Scientist: The target is the bacterial divalent-cation tolerance protein CutA: MTEMLVVFTTFAREEDAARVVRTLVEERLAACGNLLPGARSLYRWQGAVADEREVVAILKTRKQDWSALLSRLHELHPYDTPECIAVRVAAGAPKYLAWLEQSLEPDPS

The starting nanobody, numbered sequentially, is: EVQLVESGGGLVQPGGSLTLSCAASGFTVNDYIMAWYRQAPGKKRELVAGISISGSTLYMDSVKGRFTISRDNAKNSVYLQMNSLRAEDTAVYYCAATKISYPQYESDFKYWGQGTLVTVSS

Predicted structure:
Amino acid sequence: MTEMLVVFTTFAREEDAARVVRTLVEERLAACGNLLPGARSLYRWQGAVADEREVVAILKTRKQDWSALLSRLHELHPYDTPECIAVRVAAGAPKYLAWLEQSLEPDPS
Amino acid sequence: EVQLVESGGGLVQPGGSLTLSCAASGFTVNDYIMAWYRQAPGKKRELVAGISISGSTLYMDSVKGRFTISRDNAKNSVYLQMNSLRAEDTAVYYCAATKISYPQYESDFKYWGQGTLVTVSS
């Protein structure tokens, strides 16, 4: 049974998100990605709470591809320490999960 | 080579205004989180203001409403407009840059300028 992951990461700019996610899909490290603009990231910065506009990227991949995906994301991402966390897919439609797995396999010659 | 060069410091009376400039070379300011820090005599260096890659700004309570951070990508520079200056604003002001997302500490900033002195006195 192939274990699937949903991966979350954030970008300051949508054009950066699109470029990075496109590369990850082209390289078959993610089956697909969703770009959700209009997020607000609130976090503590030295005694104040920052409130920053960001884009959330949601990627789908396999657990076996996680290390390669994380390594490549770290190379491509504009941030030095980008958010990159994953959750396991507990269930999915069988045809969709099959498409997900196929999208991550190289084409036969 | 990366450099940050501050300018615009000087002597000003209480209630006065100054504009600090930070010119960057070796990188594009729009791709970095930029901040101003200050160090008063005998004190620890402290955050004053920050501007994120998306352009969102942050201010410490002691300067909120009086100081404004801004960025000019065409001039590859960051500015600190300081209004209603007080004696306690006397410090050396430093420009700093990082690509670490969500920075929390001074040590998260990789690049620093040499500083520019602001003196507020009668």
């Amino acid at each position: 049974m192939t274990e699937m992951l949903v991966v979350f990461t954030t970008f300051a700019r949508e054009e950066d998100a699109a470029r990075v996610v496109r590369t990850l899909v082209e390289e078959r490290l993610a089956a697909c990605g969703n770009l959700l603009p209009g997020a607000r990231s609130l976090y503590r910065w030295q005694g104040a709470v920052a409130d920053e506009r960001e884009v959330v990227a949601i990627l789908k991949t396999r657990k076996q591809d996680w290390s390669a995906l994380l390594s490549r994301l770290h190379e491509l991402h504009p941030y030095d320490t980008p958010e990159c966390i994953a959750v396991r897919v507990a269930a999915g439609a069988p045809k969709y999960l099959a498409w997900l797995e196929q999208s991550l396999e190289p084409d036969p010659s | 080579e990366v450099q940050l060069v501050e300018s615009g410091g000087g002597l000003v009376q209480p209630g006065g205004s100054l504009t600090l400039s930070c010119a960057a070379s070796g990188f594009t300011v729009n791709d970095y989180i930029m901040a101003w820090y200050r160090q008063a005599p005998g004190k620890k260096r402290e955050l004053v203001a920050g501007i994120s890659i998306s352009g969102s700004t942050l201010y410490m309570d002691s300067v909120k409403g009086r100081f404004t951070i801004s960025r000019d990508n065409a001039k590859n520079s960051v500015y600190l407009q300081m209004n209603s200056l007080r004696a306690e604003d006397t410090a050396v002001y430093y420009c700093a840059a990082t690509k670490i997302s969500y920075p929390q500490y001074e040590s998260d900033f990789k690049y620093w300028g040499q500083g520019t002195l602001v003196t507020v006195s009668s």

Where does it sit?

Colleague: Across target strands bearing Trp45 and Glu52, and loops bearing Arg13 and Tyr79. All structures and binding outcomes here are computed predictions, not measurements.

Scientist: In CDR3, Lys99 pairs backbones with target Asp80, while Ile100 and Glu106 only graze the target. What about p.Lys99Asp, p.Ile100Leu and p.Glu106Gln?

Colleague: Predicted binding is reduced, with no reliable placement. Asp99 may repel target Asp80.

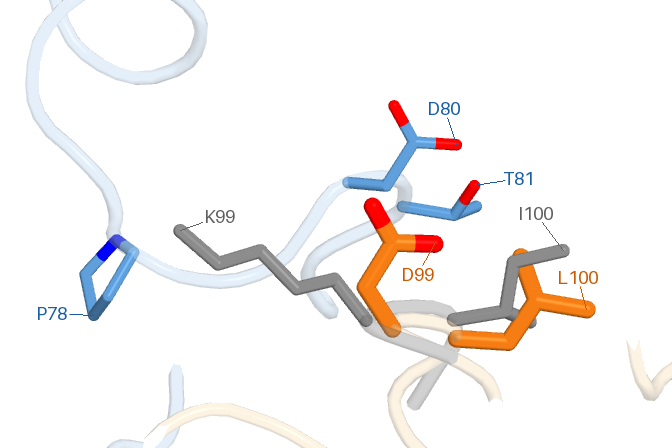
Changes p.Lys99Asp and p.Ile100Leu (old side chains gray, new orange) beside target Asp80 and Thr81 (blue). Only one of the repeated predictions is pictured each time, with dashes for its possible hydrogen bonds; some don't hold up in repeat predictions, and the text doesn't count them.

Scientist: Ser52 in CDR2 touches target Glu52. And p.Ser52Arg with p.Lys99Phe and p.Ile100Tyr?

Colleague: That is predicted to be strongly deleterious. The pose is uncertain, but three larger residues may crowd the interface.

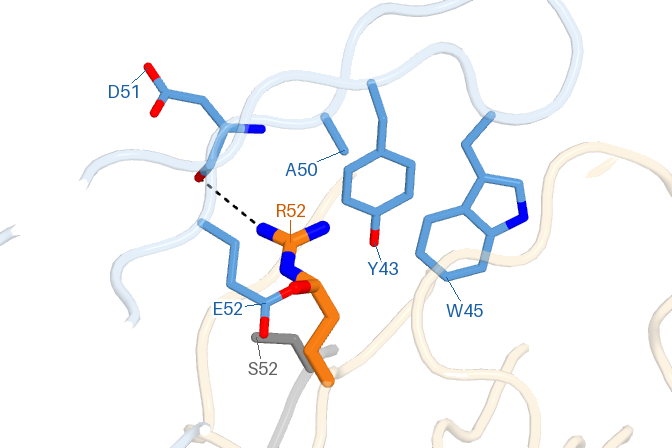
Change p.Ser52Arg near target Trp45 and Glu52.

Scientist: Ile33 in CDR1 rests against target Trp45. What of p.Ile33Met with p.Glu106Thr?

Colleague: Predicted binding is essentially unchanged, so the parent sequence stays. Methionine preserves the hydrophobic contact, and Thr106 makes no lasting one.

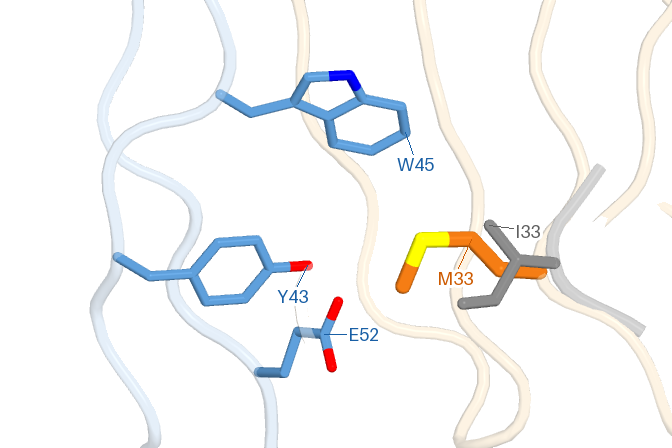
Change p.Ile33Met beside target Trp45.

Scientist: And p.Ile33Tyr with p.Gln104Glu, where Gln104 skims target Arg44 through Gln46?

Colleague: Predicted binding is reduced. No dependable pose emerges to explain why.

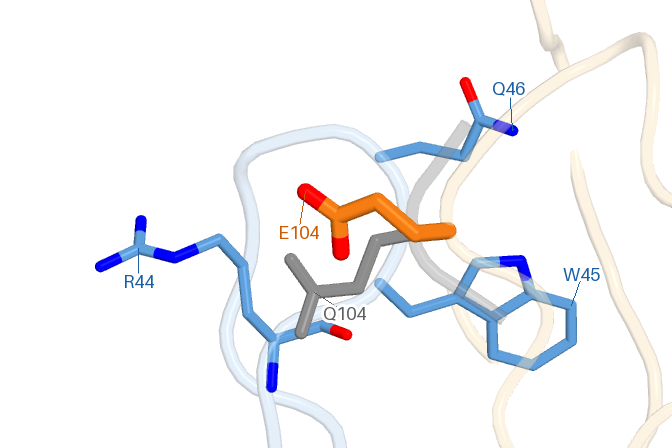
Change p.Gln104Glu near target Arg44, Trp45 and Gln46.

Scientist: Gly50 brushes target Trp45; Ser101 meets target Tyr79 and the Thr81 backbone. What about p.Gly50Ser and p.Ser101Phe?

Colleague: The pair is predicted to be neutral and isn't kept. Ser50 contacts target Trp45 and Phe101 reaches target Glu54, but binder Ile33 loses its packing, perhaps offsetting the gains.

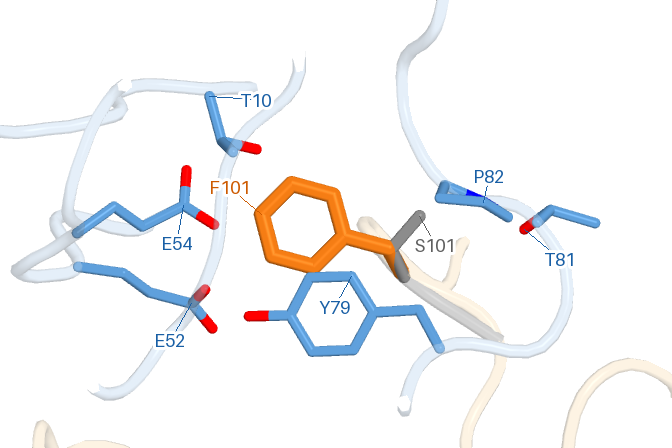
Change p.Ser101Phe near target Glu54 and Tyr79.

Scientist: Ser56 hydrogen-bonds to the backbone of target Asp51. How does p.Ser56Tyr fare with p.Ser52His and p.Lys99Gly?

Colleague: Predicted binding is reduced, without a trustworthy pose. Two rings may fit poorly where CDR2 approaches the target strand.

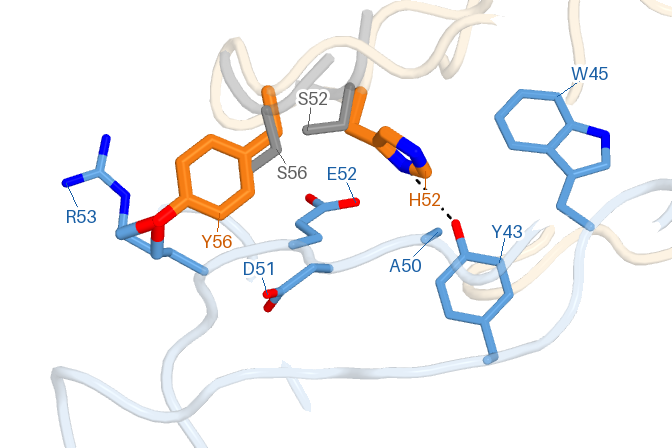
Changes p.Ser56Tyr and p.Ser52His near target Asp51 and Glu52.

Scientist: Asp31 forms a salt bridge with target Arg13, and Pro103 lies against target Tyr43 and Trp45. What about p.Asp31Trp and p.Pro103Glu?

Colleague: They are predicted to be strongly deleterious. Placement is unresolved, but removing a charge pair and putting an acid against aromatic rings could both cost.

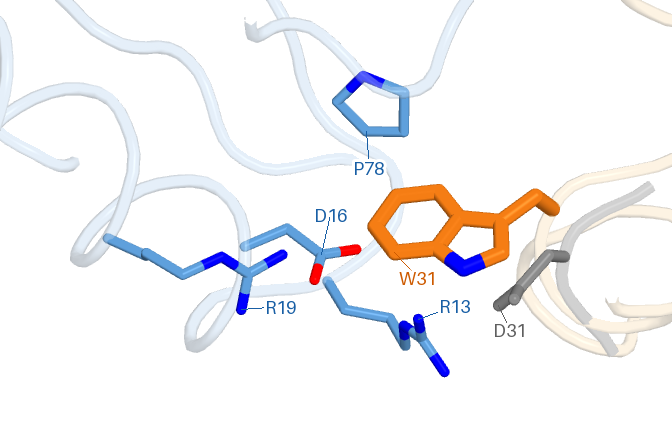
Change p.Asp31Trp near target Arg13.

Scientist: Ile53 touches target Ala12 and Tyr79, the ring binder Ser101 also meets. And p.Ile53Arg with p.Ser101Arg?

Colleague: Predicted binding is improved, and this becomes the parent sequence. Binder Arg53 keeps the packing and forms a salt bridge with target Glu52. Arg101 bridges to target Glu54 and Glu83 and hydrogen-bonds to target Thr10. Long, positive side chains probably suit this acidic patch, though neither change is isolated.

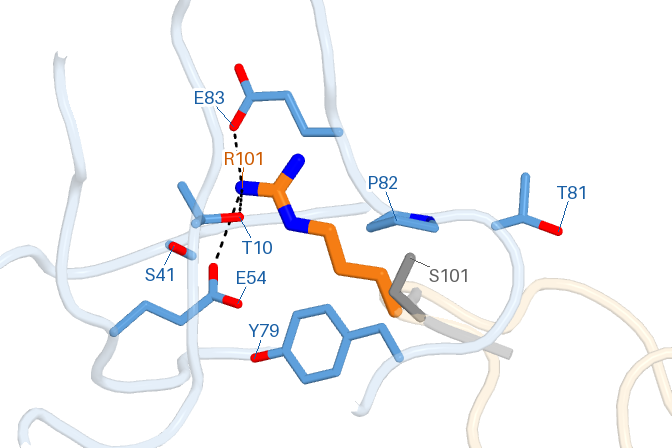
Change p.Ser101Arg among target Thr10, Glu54 and Glu83.

Scientist: Asn30's backbone bonds to target Arg13, Ser52 touches target Glu52, and Phe109 meets target Trp45. What of p.Asn30Ser, p.Ser52Gly and p.Phe109Met?

Colleague: The set is predicted to be beneficial and is carried forward. Ser30 and Met109 preserve those contacts. Gly52 hardly reaches target Glu52, which trades its salt bridge for hydrogen bonds with binder Arg53 and Ser54. Glycine may let CDR2 settle against the strand.

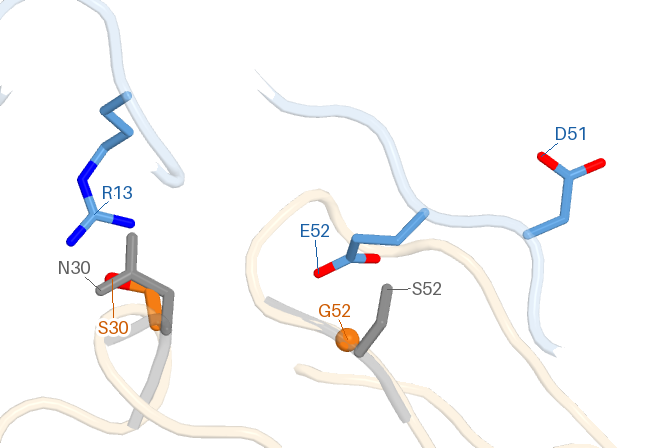
Changes p.Asn30Ser and p.Ser52Gly near target Arg13 and Glu52.

Scientist: Leu58 covers target Trp45, Ala48 and Ala50, while Tyr105 grazes target Gln46. What about p.Leu58Ile and p.Tyr105Ile?

Colleague: Predicted binding is improved, giving a new parent sequence. Ile58 keeps the same partners, Ile105 has no stable ones, and binder Gln104 gains a hydrogen bond to target Arg44's backbone. A subtle adjustment of fit may be responsible.

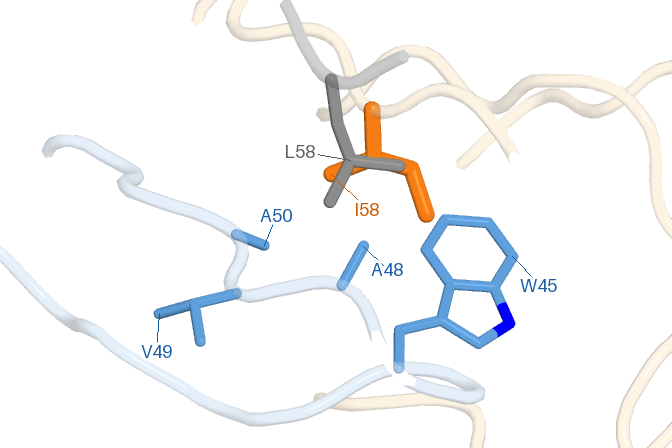
Change p.Leu58Ile against target Trp45, Ala48 and Ala50.

Scientist: And p.Ser30Phe, p.Tyr59His and p.Lys99Thr? Ser30 and Lys99 bond through their backbones, and Tyr59 brushes target Ala48.

Colleague: Predicted binding is reduced. Phe30 touches target Arg13 without the hydrogen bond, while Thr99 keeps its bond to target Asp80 but loses the packing. Either loss could matter.

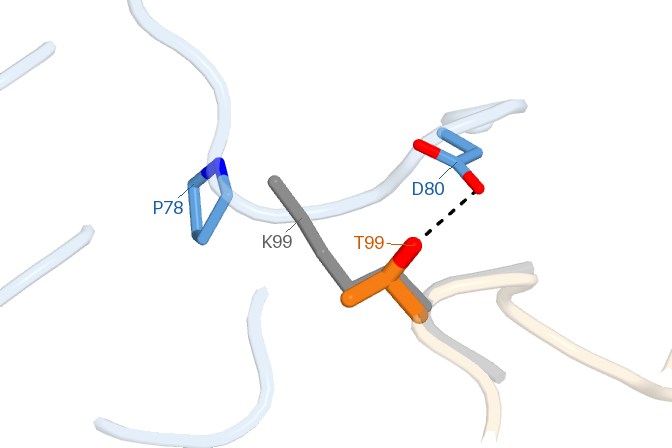
Change p.Lys99Thr near target Pro78 and Asp80.

Scientist: What about p.Asp31Tyr and p.Lys99Pro, replacing the partners of target Arg13 and Asp80?

Colleague: This variant is predicted to be strongly deleterious. Pro99 retains its contacts, but Tyr31 merely leans on target Arg13, and binder Ser30 and Met109 lose their contacts. The missing salt bridge probably contributes.

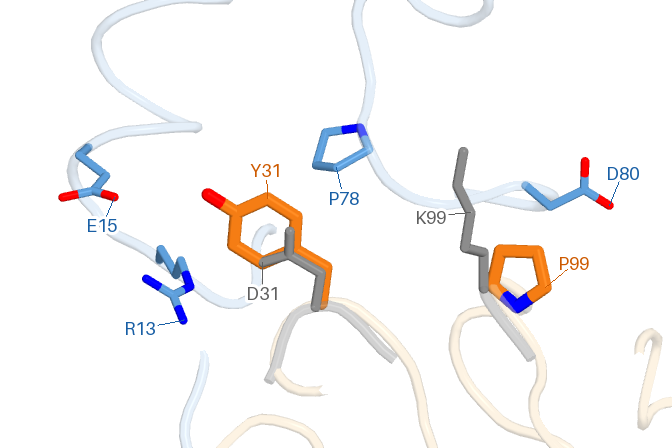
Changes p.Lys99Pro and p.Asp31Tyr near target Asp80 and Arg13.

Scientist: Binder Gly52 and Arg53 adjoin target Glu52, and Arg101 bridges target Glu54 and Glu83. What of p.Gly52Ala, p.Arg53Ile and p.Arg101Ser?

Colleague: Predicted binding is greatly reduced. All three new residues touch the target, but position 101's salt bridges vanish, as do binder Ser54's bonds to target Glu52. Packing apparently cannot replace that polar network.

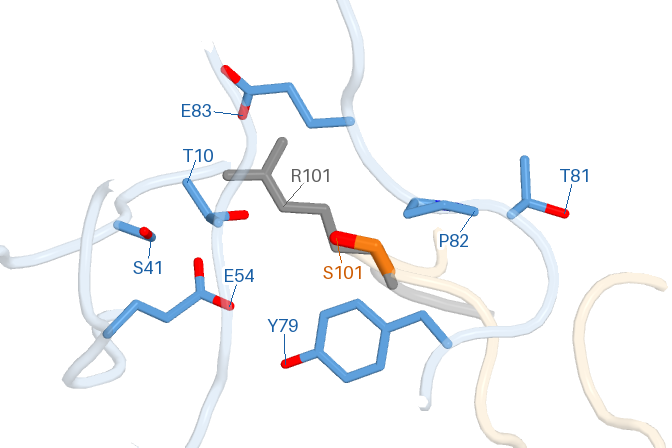
Change p.Arg101Ser near target Glu54, Tyr79 and Glu83.

Scientist: Ser56 now bonds to target Asp51 and Glu52, and Pro103 rests on target Trp45. And p.Ser56Tyr with p.Pro103Ile?

Colleague: The pair is predicted to be highly deleterious. Tyr56 bonds to target Val49's backbone instead. Ile103 still meets target Trp45, but binder Ala35, Ile58 and Tyr102 lose contacts, suggesting that added bulk displaces neighbors.

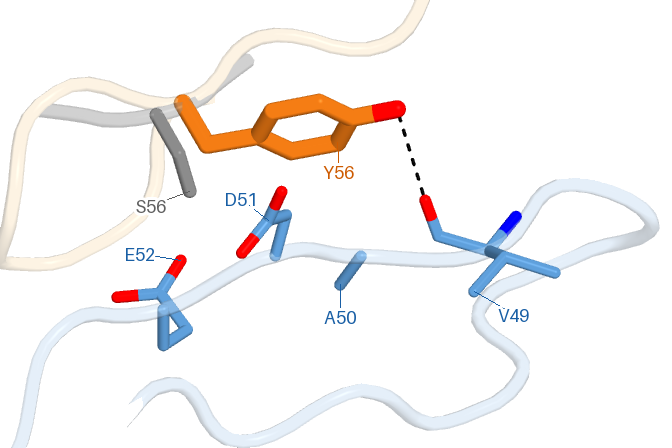
Change p.Ser56Tyr along target Val49, Ala50 and Asp51.

Scientist: What about p.Arg53Ile, p.Ile58Leu and p.Arg101Ser? Both arginines touch target Tyr79, and Ile58 covers target Trp45.

Colleague: Predicted binding is sharply reduced. Leu58 keeps the same partners, and Ser101 bonds to the backbone of target Thr81 and Glu83. Those bonds seem a poor exchange for salt bridges.

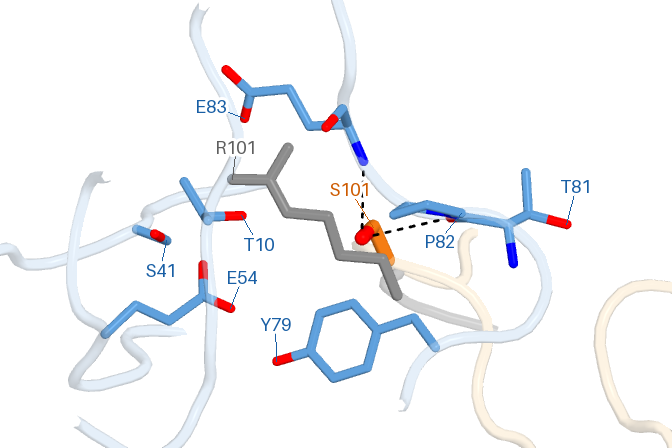
Change p.Arg101Ser beside target Thr81, Pro82 and Glu83.

Scientist: Tyr102 touches target Tyr43 and hydrogen-bonds to target Ser41 and Glu54, sharing the latter with binder Arg101. What of p.Arg101Thr and p.Tyr102Asn?

Colleague: They are predicted to be strongly deleterious. Thr101 and Asn102 still touch target Tyr79 and Tyr43, respectively, but appear too short to reach the glutamates.

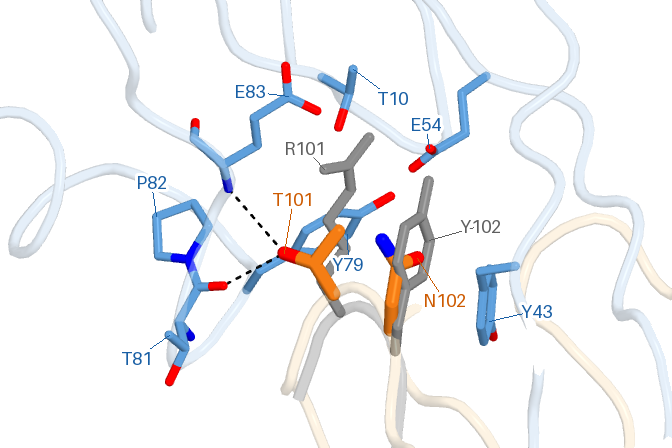
Changes p.Arg101Thr and p.Tyr102Asn near target Tyr43, Glu54 and Tyr79.

Scientist: And p.Lys99Arg with p.Met109Val, at the contacts with target Asp80 and Trp45?

Colleague: Predicted binding is reduced. Arg99 adds a salt bridge to target Asp80, but Val109 loses target Trp45, and binder Asp31 sits near the like-charged target Asp16. These costs may outweigh the gain.

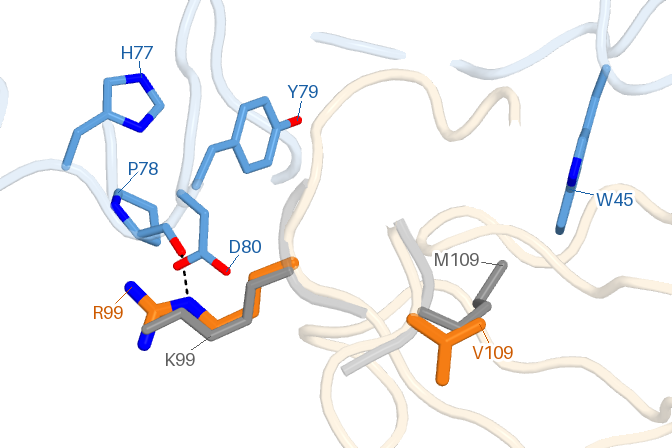
Changes p.Lys99Arg and p.Met109Val near target Asp80 and Trp45.

Scientist: What about p.Ser30Glu, p.Lys99Asn and p.Arg101Tyr, whose current residues engage target Arg13, Asp80 and the glutamates?

Colleague: The set is predicted to be deleterious. Glu30 loses the backbone bond, while Asn99 keeps its contacts. Tyr101 packs against target Tyr79 and hydrogen-bonds to target Glu83, perhaps partly compensating for the lost charge.

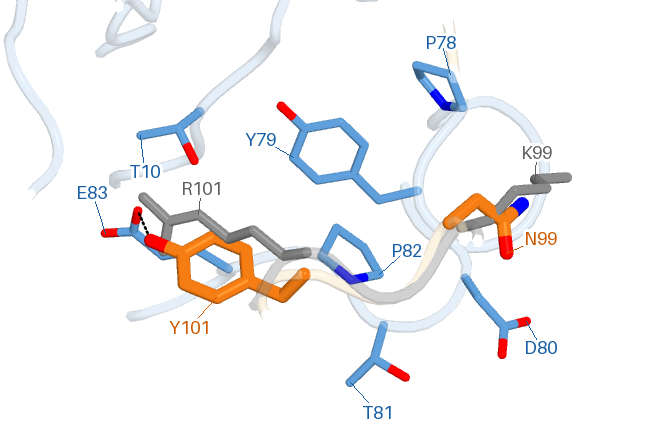
Changes p.Arg101Tyr and p.Lys99Asn near target Tyr79, Asp80 and Glu83.

Scientist: And p.Arg53Ile, p.Tyr102Arg and p.Gln104Ile? The current residues hydrogen-bond to target Glu52, Glu54 and Arg44, respectively.

Colleague: Predicted binding is greatly reduced. Arg102 gains a salt bridge to target Glu83, but the hydrogen bonds from binder positions 102 and 104 disappear, and Arg101 no longer packs against that glutamate. Extra charge seemingly cannot replace well-placed bonds.

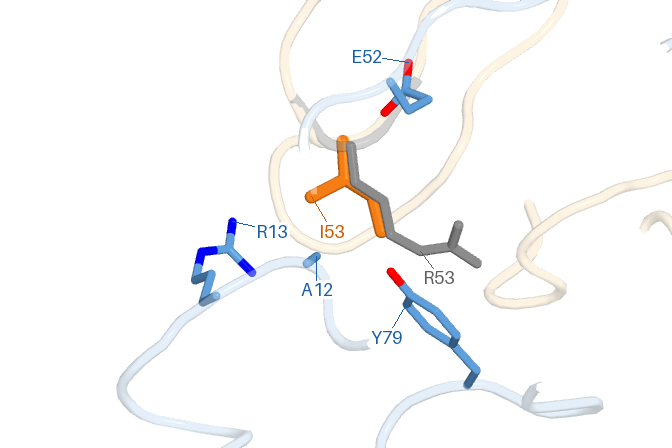
Change p.Arg53Ile near target Ala12, Glu52 and Tyr79.

Scientist: Which variant is best overall?

Colleague: The one carrying p.Asn30Ser, p.Ser52Gly, p.Ile53Arg, p.Leu58Ile, p.Ser101Arg, p.Tyr105Ile and p.Phe109Met. Its predicted binding is greatly improved over the start, and its interface is confidently modeled.

Its sequence is: EVQLVESGGGLVQPGGSLTLSCAASGFTVSDYIMAWYRQAPGKKRELVAGIGRSGSTIYMDSVKGRFTISRDNAKNSVYLQMNSLRAEDTAVYYCAATKIRYPQIESDMKYWGQGTLVTVSS

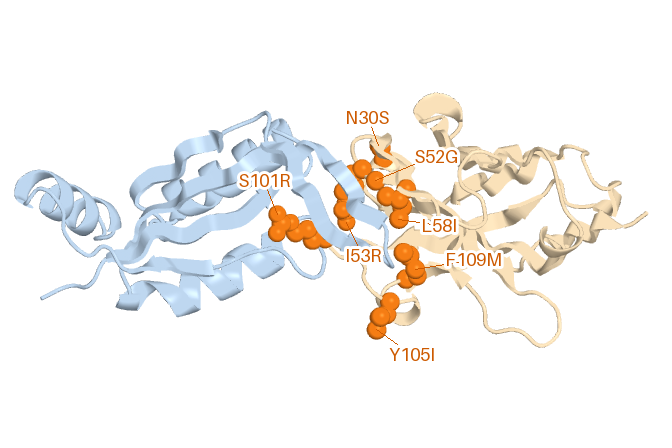
The final complex, with target pale blue, binder pale orange and side chains differing from the start as orange spheres.

Scientist: So what does this target want from a binder?

Colleague: The changes come in groups, so individual preferences are inferences. The predictions favor arginine at binder position 101, reaching target Glu54 and Glu83, with binder Tyr102 hydrogen-bonding alongside. In CDR2 they favor Arg53 among small residues, Gly52, Ser54 and Ser56, which lie along the target strand.

Around target Trp45 they favor nonpolar side chains, supplied by binder Ile33, Ala35, Leu47, Ile58, Pro103 and Met109. They also favor keeping Asp31 opposite target Arg13, Lys99 against target Asp80, and Gln104 bonded to target Arg44's backbone.

They disfavor bulk at binder positions 52 and 56, aromatic residues at 31, short side chains at 101, 102 or 109, and replacing Pro103. A new salt bridge is not enough for better predicted binding when it comes with losses among these contacts.